The target was the halobacterial output domain-containing protein from Halodesulfurarchaeum.

Target sequence: MVSVGDMQMIEPDGPYAEMMTQLVDATEDELRLVFQYDSESVDISFLREDLLSEDMVPRVDELHSRSKIIETSPTEDTESNYGELEANISVYEDTFVLQFIGQEGDGMVAVADRDGGGLVRKVF

Starting binder: NEERERHIRVFFKLRYRMMKALVKEIRKILEKGEFSEKTKSFIRFVRNYLEKVEKQAKKYGYENEDFEKVRKELIEVLEELERRFREAQ

Predicted structure:
């Protein structure tokens, strides 16, 4: 189900406030996209100017769907051994994607240029 | 407190940057004058985005001159796009 316009809003004092602040400070102009989601909706906080177009709506729906797939991908056996998945980092040639997974089917996703490699390099 | 104020400032910095980008994109669409079903969905998105931003700025008492200038500019270009889109139907 696609639910644009009825999205649950990201709040400046919500559960991802400190994480969002740190991401913005670390990535600056290299930040591409930030959105928060729940099981039914997506709230876009930011999309960088060079990526913005009339096509943004279906693109975000695709990202939301992919985020839900990643969230549910661990098996029961995996979770019994390692605990619940709380975050995922995907590193691509030109970008990286950070997903923070909440407790109730909610989460936040941030996408940034690989040139923000200070963040990735700091972790790896 | 100081951390909450910092979170608010960073949050609205992102909203400000997004609104600036939306103004530029709407102006590009108006310049080309090519409207489609994608344009309809985009208009709805921008309208909803503006409503959320206005509600949040009010809720958190966020006041910034540049922010308000861009917000008003976005309203103006969106209204023009809505009018032009309607006329093209």
């Amino acid at each position: 189900m696609v639910s644009v316009g009825d999205m649950q809003m990201i709040e400046p004092d919500g559960p991802y406030a400190e994480m969002m602040t740190q991401l913005v400070d670390a990535t600056e102009d290299e930040l591409r996209l930030v959105f928060q989601y729940d099981s039914e909706s997506v709230d876009i906080s930011f999309l960088r100017e060079d990526l913005l177009s009339e096509d943004m709506v279906p693109r975000v729906d695709e990202l939301h769907s992919r985020s839900k797939i990643i969230e549910t991908s661990p098996t029961e056996d995996t979770e019994s051994n390692y605990g619940e998945l709380e975050a995922n980092i995907s590193v691509y040639e030109d970008t990286f994607v950070l997903q923070f997974i909440g407790q109730e089917g909610d989460g936040m996703v941030a996408v940034a240029d690989r040139d923000g490699g200070g963040l990735v390099r700091k972790v790896f | 407190n100081e951390e909450r104020e910092r979170h608010i400032r960073v949050f609205f910095k992102l909203r400000y940057r997004m609104m600036k980008a939306l103004v530029k994109e709407i102006r590009k669409i108006l310049e080309k004058g090519e409207f489609s079903e994608k344009t309809k969905s985009f208009i709805r998105f921008v309208r909803n985005y503006l409503e959320k931003v206005e509600k949040q700025a009010k809720k958190y008492g966020y006041e910034n001159e540049d922010f308000e200038k861009v917000r008003k500019e976005l309203i103006e270009v969106l209204e023009e796009l809505e009018r032009r889109f309607r006329e093209a139907q």

All structures and binding effects described here were inferred by computation, not observed in experiments.

The first mutant combined R6Y, F11M and R17A in the binder's first helix. Arg6 had touched the target's Thr21 and formed a salt bridge with Asp25, Phe11 had rested on the target loop from Ile10 to Pro12, and Arg17 had met target Phe46. Predicted affinity decreased. Tyr6 traded the salt bridge for a hydrogen bond, Met11 reached target Ala17 and Met20 but left Glu11, and Ala17 scarcely reached Phe46. Any of these changes could have contributed.

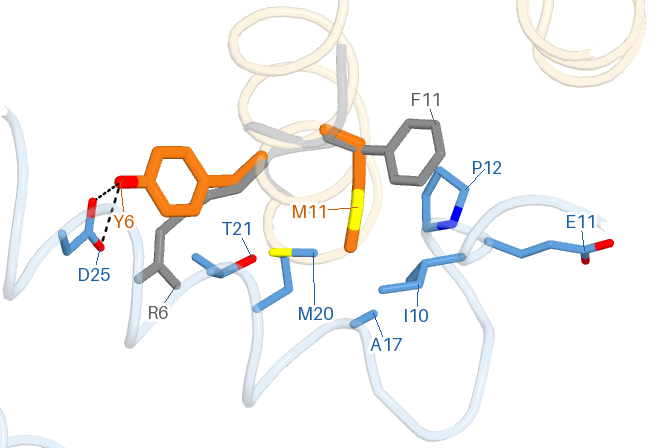
F11M and R6Y, with old side chains in gray, new ones in orange, and target residues including Pro12, Met20, Thr21 and Asp25 in blue. Dashes in these pictures mark polar contacts in a single prediction; the discussion ignores those that don't recur across predictions.

Next came L14K, F45V and Y60I, again on the starting design. Binder Leu14 had nestled against the target's Met20, Val24 and Phe46, Phe45 against its Ile44 and Met56, and Tyr60 had hydrogen-bonded to its Glu11 and Asp13. Predicted affinity decreased sharply, and the binder could not be placed reliably. Putting a charged lysine into a hydrophobic patch was a plausible cause, though two aromatic rings disappeared as well.

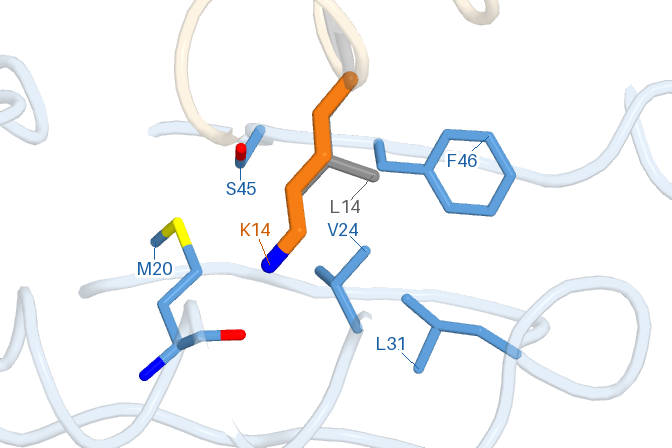
L14K overlaid on the earlier design's pose, with target Met20, Val24, Leu31, Ser45 and Phe46.

The third mutant carried H7Y, R15W and Y60W. Binder His7 had lain against target Ala17, Glu18 and Thr21, Arg15 had bonded to target Asp43 and the Ile44 backbone, and Tyr60 had held the target loop from Glu11 to Asp13. Predicted affinity was essentially unchanged, so the starting design stayed. The binder shifted, with Tyr7 hydrogen-bonding to the backbone of target Ile10 and both tryptophans meeting target Met9. The new contacts may have offset the lost ones.

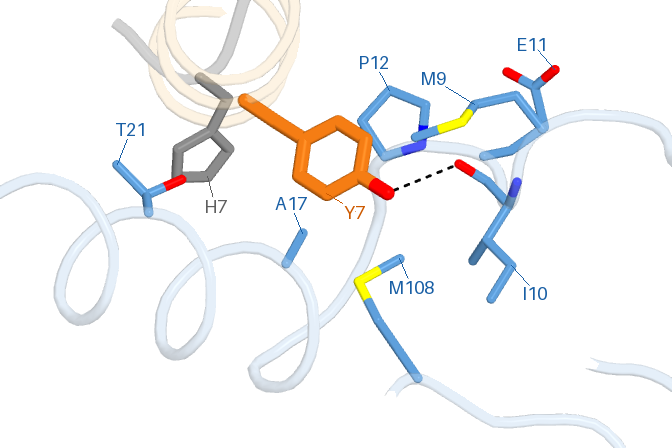
H7Y with target Met9 through Pro12, Ala17, Thr21 and Met108.

L14I, F42A and K52E followed. Binder Leu14 had occupied its hydrophobic patch, Phe42 had covered target Leu52, Glu54 and Met56, and Lys52 had touched target Met9 and hydrogen-bonded to the Met7 backbone. The result was a large decrease in predicted affinity. Ile14 lost target Met20, Ala42 made no lasting contact, and Glu52 gave up the hydrogen bond. Both thinner packing and extra negative charge near an acidic target may have hurt.

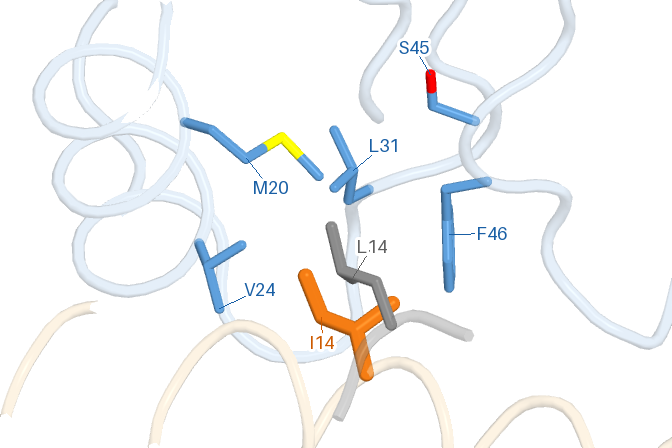
L14I with target Met20, Val24, Leu31, Ser45 and Phe46.

E25K reversed the charge of a binder residue lying against the target's Leu52 and Ser53. Predicted affinity held about steady, and the substitution was not kept. Lysine touched the same residues, suggesting that this contact depended little on the charge at the side chain's tip.

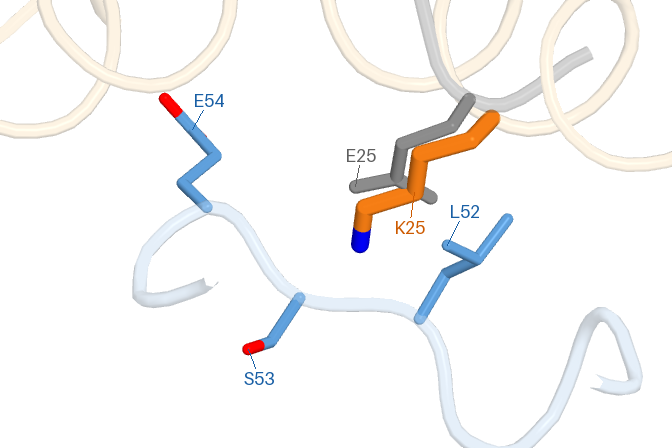
E25K beside target Leu52, Ser53 and Glu54.

I8V shortened binder Ile8, which had only grazed target Pro12. There was no appreciable change in predicted affinity, and isoleucine stayed. Valine settled against the proline, but that contact apparently added little.

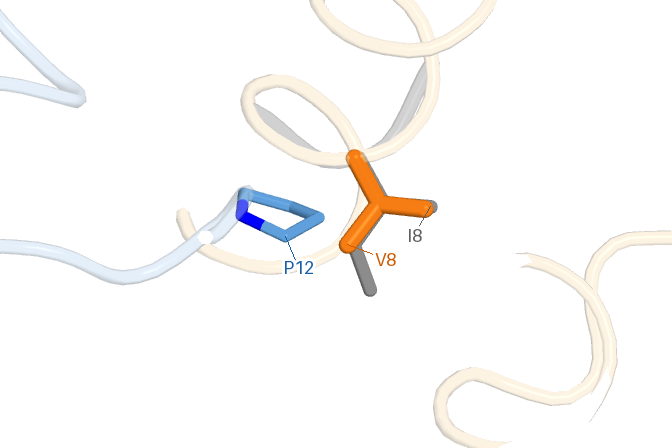
I8V beside target Pro12.

L22M replaced a leucine in the binder's first helix that had leaned on target Leu52. Predicted affinity increased, making this the best design so far. Met22 touched the same leucine, while farther away binder His7 gained target Pro12, Phe11 gained target Ala17, and Arg15 gained target Met9. A few other contacts lapsed. The flexible, unbranched methionine may have let the helix settle more favorably, since the local contact alone did not explain the gain.

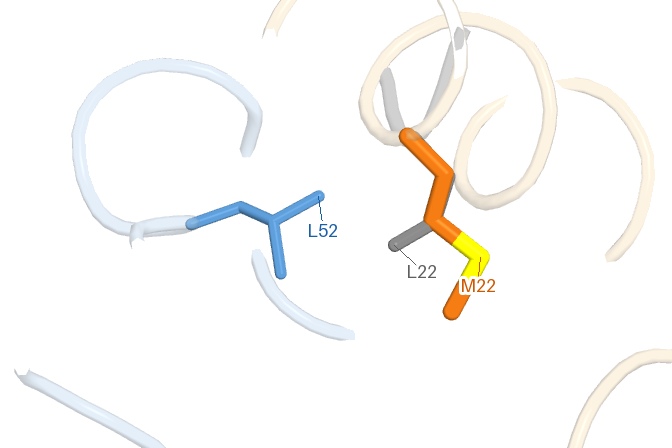
L22M beside target Leu52.

With Met22 carried forward, the next mutant added F11Y, E25F and R44K. Binder Phe11 now sat between the target's Ile10 to Pro12 loop and its helical Ala17 and Met20. Glu25 touched target Ser53, and binder Arg44 had no regular partner. Predicted affinity decreased. Tyr11 hydrogen-bonded to the Ile10 backbone but lost Ala17 and Met20, while Phe25 spread over target Leu52 to Glu54 and Met22 lost its contact there. The tyrosine hydroxyl may have drawn the ring out of its hydrophobic seat, although its effect was not isolated.

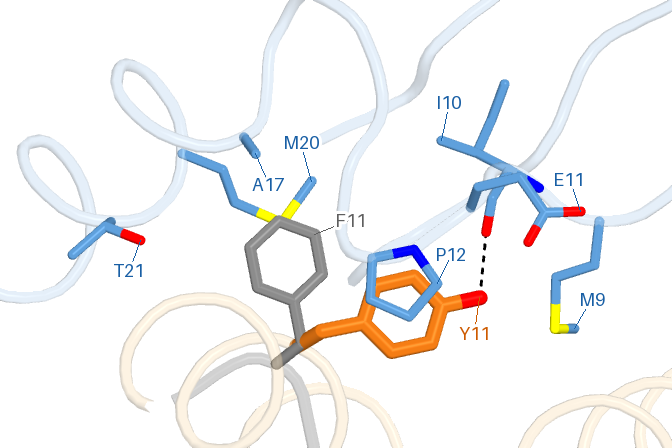
F11Y with target Met9 through Pro12, Ala17, Met20 and Thr21.

F11H changed only that binder phenylalanine, which spanned the target's loop and helix. Predicted affinity decreased here too. Histidine retained target Glu11 and Pro12 but lost Ile10, Ala17 and Met20. A smaller, more polar ring seemed a poor match for those nonpolar side chains.

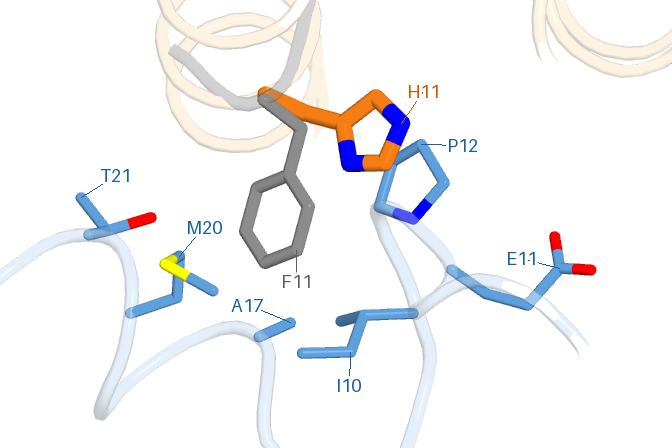
F11H with target Ile10 through Pro12, Ala17, Met20 and Thr21.

R4L, Y49R and Q56E were tried together. Binder Arg4 had only brushed target Asp13, while Tyr49 and Gln56 had both touched target Met9 and hydrogen-bonded to the target backbone, at Ser45 and Ile10 respectively. The mutant showed a decrease in predicted affinity. Leu4 met target Pro12 and Asp13, and Arg49 formed a salt bridge with target Asp43, but Glu56 had no stable contact. The new interactions apparently did not repay the loss of packing around Met9.

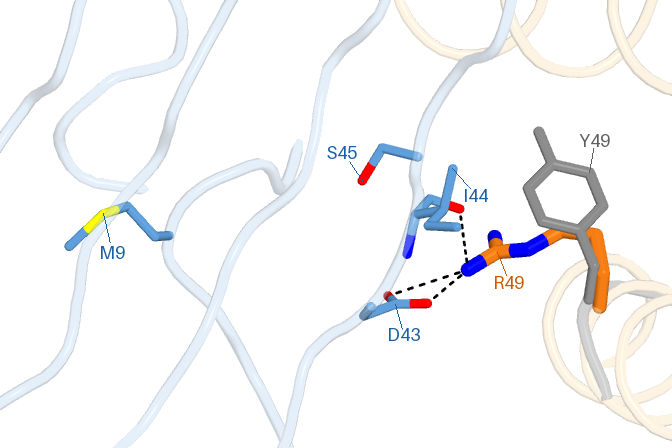
Y49R with target Met9, Asp43, Ile44 and Ser45.

Another mutant combined R6Y, F11R and F42Y. Binder Arg6 had paired with target Asp25, Phe11 had filled its site between loop and helix, and Phe42 had covered target Leu52 to Glu54. Predicted affinity decreased steeply. Tyr42 preserved the old contacts, but Tyr6 lost the salt bridge. Arg11 kept target Pro12 and hydrogen-bonded to target Gln36 while abandoning the rest of the site. A charge in that largely nonpolar spot was a likely contributor.

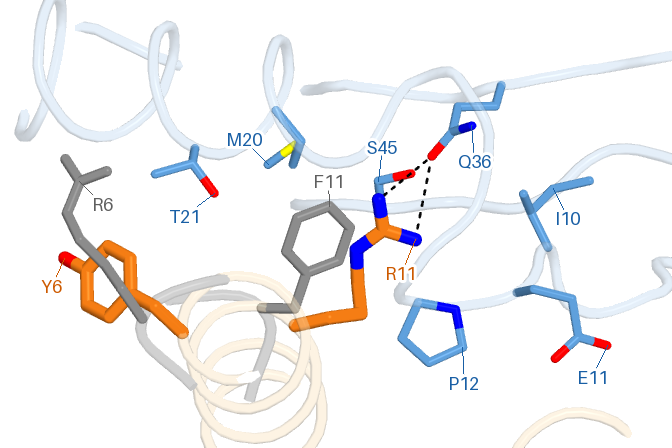
F11R and R6Y with target residues including Pro12, Met20, Thr21 and Gln36.

F11N, on its own, put a small amide in place of the binder ring that reached from target Ile10 across to Met20. A large decrease in predicted affinity followed. Asn11 touched only target Pro12. Together with the milder loss from histidine, this suggested that the position needed both bulk and a nonpolar surface.

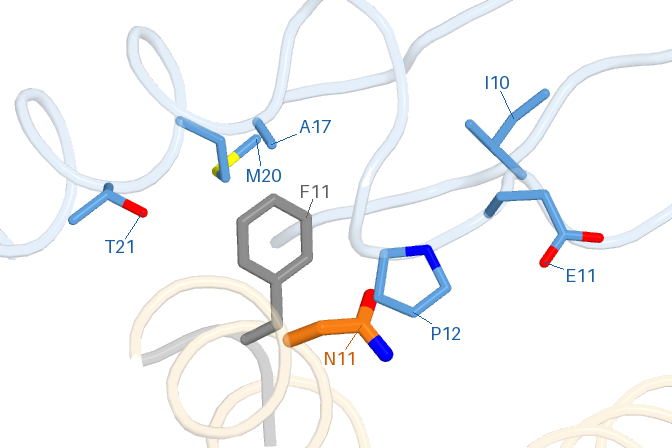
F11N with target Ile10 through Pro12, Ala17, Met20 and Thr21.

M18H, K38M and K59R came next. Binder Met18 had rested on target Phe46 and Leu47, while Lys38 and Lys59 had formed salt bridges with target Asp55 and Glu11 respectively. Predicted affinity decreased greatly, and no dependable binding arrangement emerged. Because K59R preserved the charge, the likelier causes were a polar histidine on a hydrophobic surface and the removal of Lys38's charge, but these could not be separated.

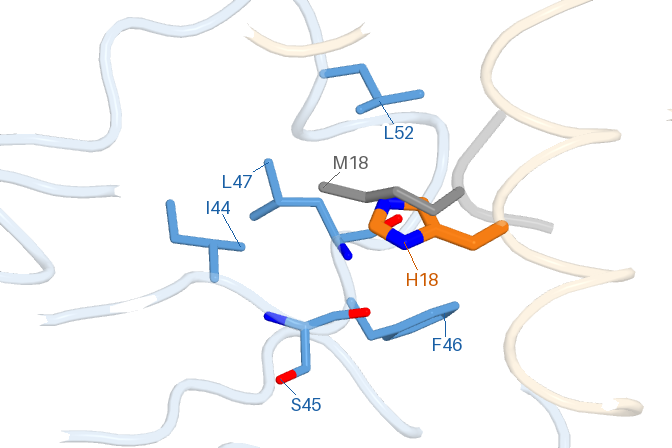
M18H with target Ile44 through Leu47 and Leu52.

A21W, F42L and F45V enlarged one binder side chain and shrank two. Ala21 had touched target Glu49, Phe42 the target's Leu52 to Glu54 loop, and Phe45 its Ile44. Again predicted affinity decreased by a wide margin, with the binder's position left uncertain. Tryptophan may have crowded the interface, or the smaller residues may have left gaps where the rings had been.

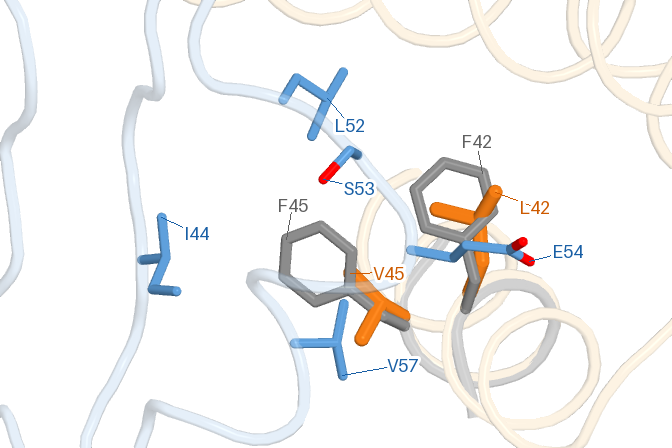
F45V and F42L overlaid on the earlier design's pose, with target Ile44, Leu52 through Glu54, and Val57.

The following mutant carried A21G, K32R and E51K. Binder Ala21 had sat against target Glu49, whereas Lys32 and Glu51 had not consistently reached the target. Predicted affinity increased, and all three substitutions joined Met22 in the best design so far. Arg32 formed a salt bridge with target Glu54, Gly21 only skimmed target Glu49 and Leu52, and Lys51 stayed out of contact. Binder Met18 also gained target Leu52, and Glu25 hydrogen-bonded to the Glu54 backbone. The salt bridge, the room left by glycine and a more positive charge facing an acidic target could each have helped.

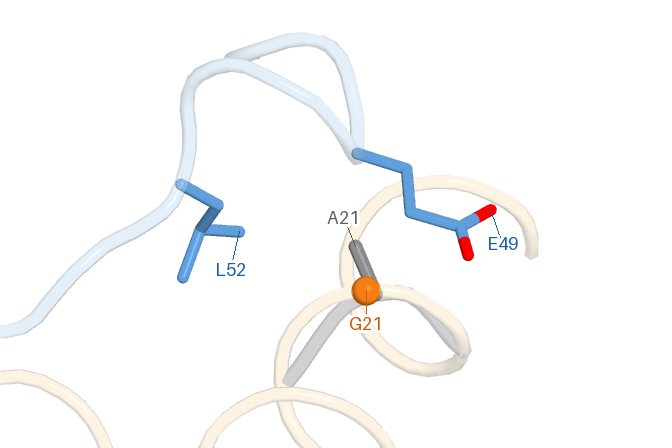
A21G beside target Glu49 and Leu52.

On that background, K55I replaced a lysine in the binder's second helix that had no persistent target contact. Predicted affinity stayed about level, and lysine was retained. Isoleucine did not engage the target either, which probably explained the indifference.

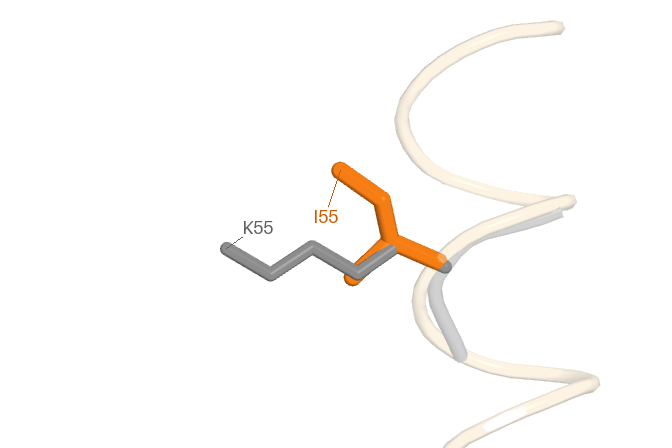
K55I, with no target residue near enough to be drawn.

M22L, E25K and K55I were then combined. Binder Met22 had touched target Leu52, Glu25 had met target Ser53 and bonded to the Glu54 backbone, and Lys55 had lacked a partner. Predicted affinity decreased. Leu22 still touched Leu52, Lys25 lost the backbone bond, and Ile55 reached target Met9, while binder His7 and Ile8 let go of target Pro12. Undoing L22M was the natural suspect, since the other substitutions had each been neutral alone, although E25K had been tested before that backbone bond appeared.

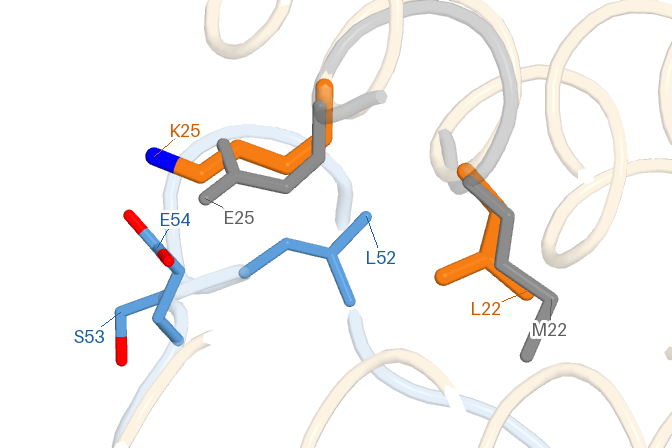
E25K and M22L with target Leu52, Ser53 and Glu54.

The best design overall therefore carried A21G, L22M, K32R and E51K. Its predicted affinity was far higher than that of the starting binder, and its interface was modelled with confidence.

Final binder: NEERERHIRVFFKLRYRMMKGMVKEIRKILERGEFSEKTKSFIRFVRNYLKKVEKQAKKYGYENEDFEKVRKELIEVLEELERRFREAQ

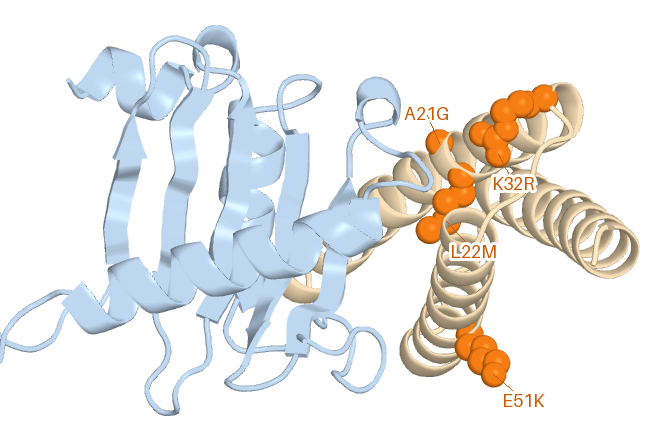
The whole final complex, with the target in pale blue, the binder in pale orange, and side chains that differ from the start as orange spheres.

Against this target, the predictions favored a hydrophobic stripe along the binder's first helix. The clearest requirement was phenylalanine at binder position 11, bridging the target's Ile10 to Pro12 loop and its Ala17 and Met20. Binder Leu14 and Met18 continued the stripe across target Val24, Phe46 and Leu47, and methionine was preferred to leucine at binder position 22, beside target Leu52. On the second helix, the favored designs kept aromatic Phe42 and Phe45, along with Tyr49, Lys52 and Gln56 around target Met9. Support for these, as for Leu14 and Met18, came only from combined substitutions.

Around that core, the predictions favored positive binder side chains near the target's acidic loops, with Arg32 and Lys38 by target Glu54 and Asp55, and Lys59 by target Glu11. They also favored a very small residue at binder position 21, though none of these preferences was tested alone. The changes to avoid, by the same predictions, were polar or charged residues in the hydrophobic stripe, smaller replacements for the second helix's phenylalanines, and new polar bonds gained at the expense of nonpolar packing.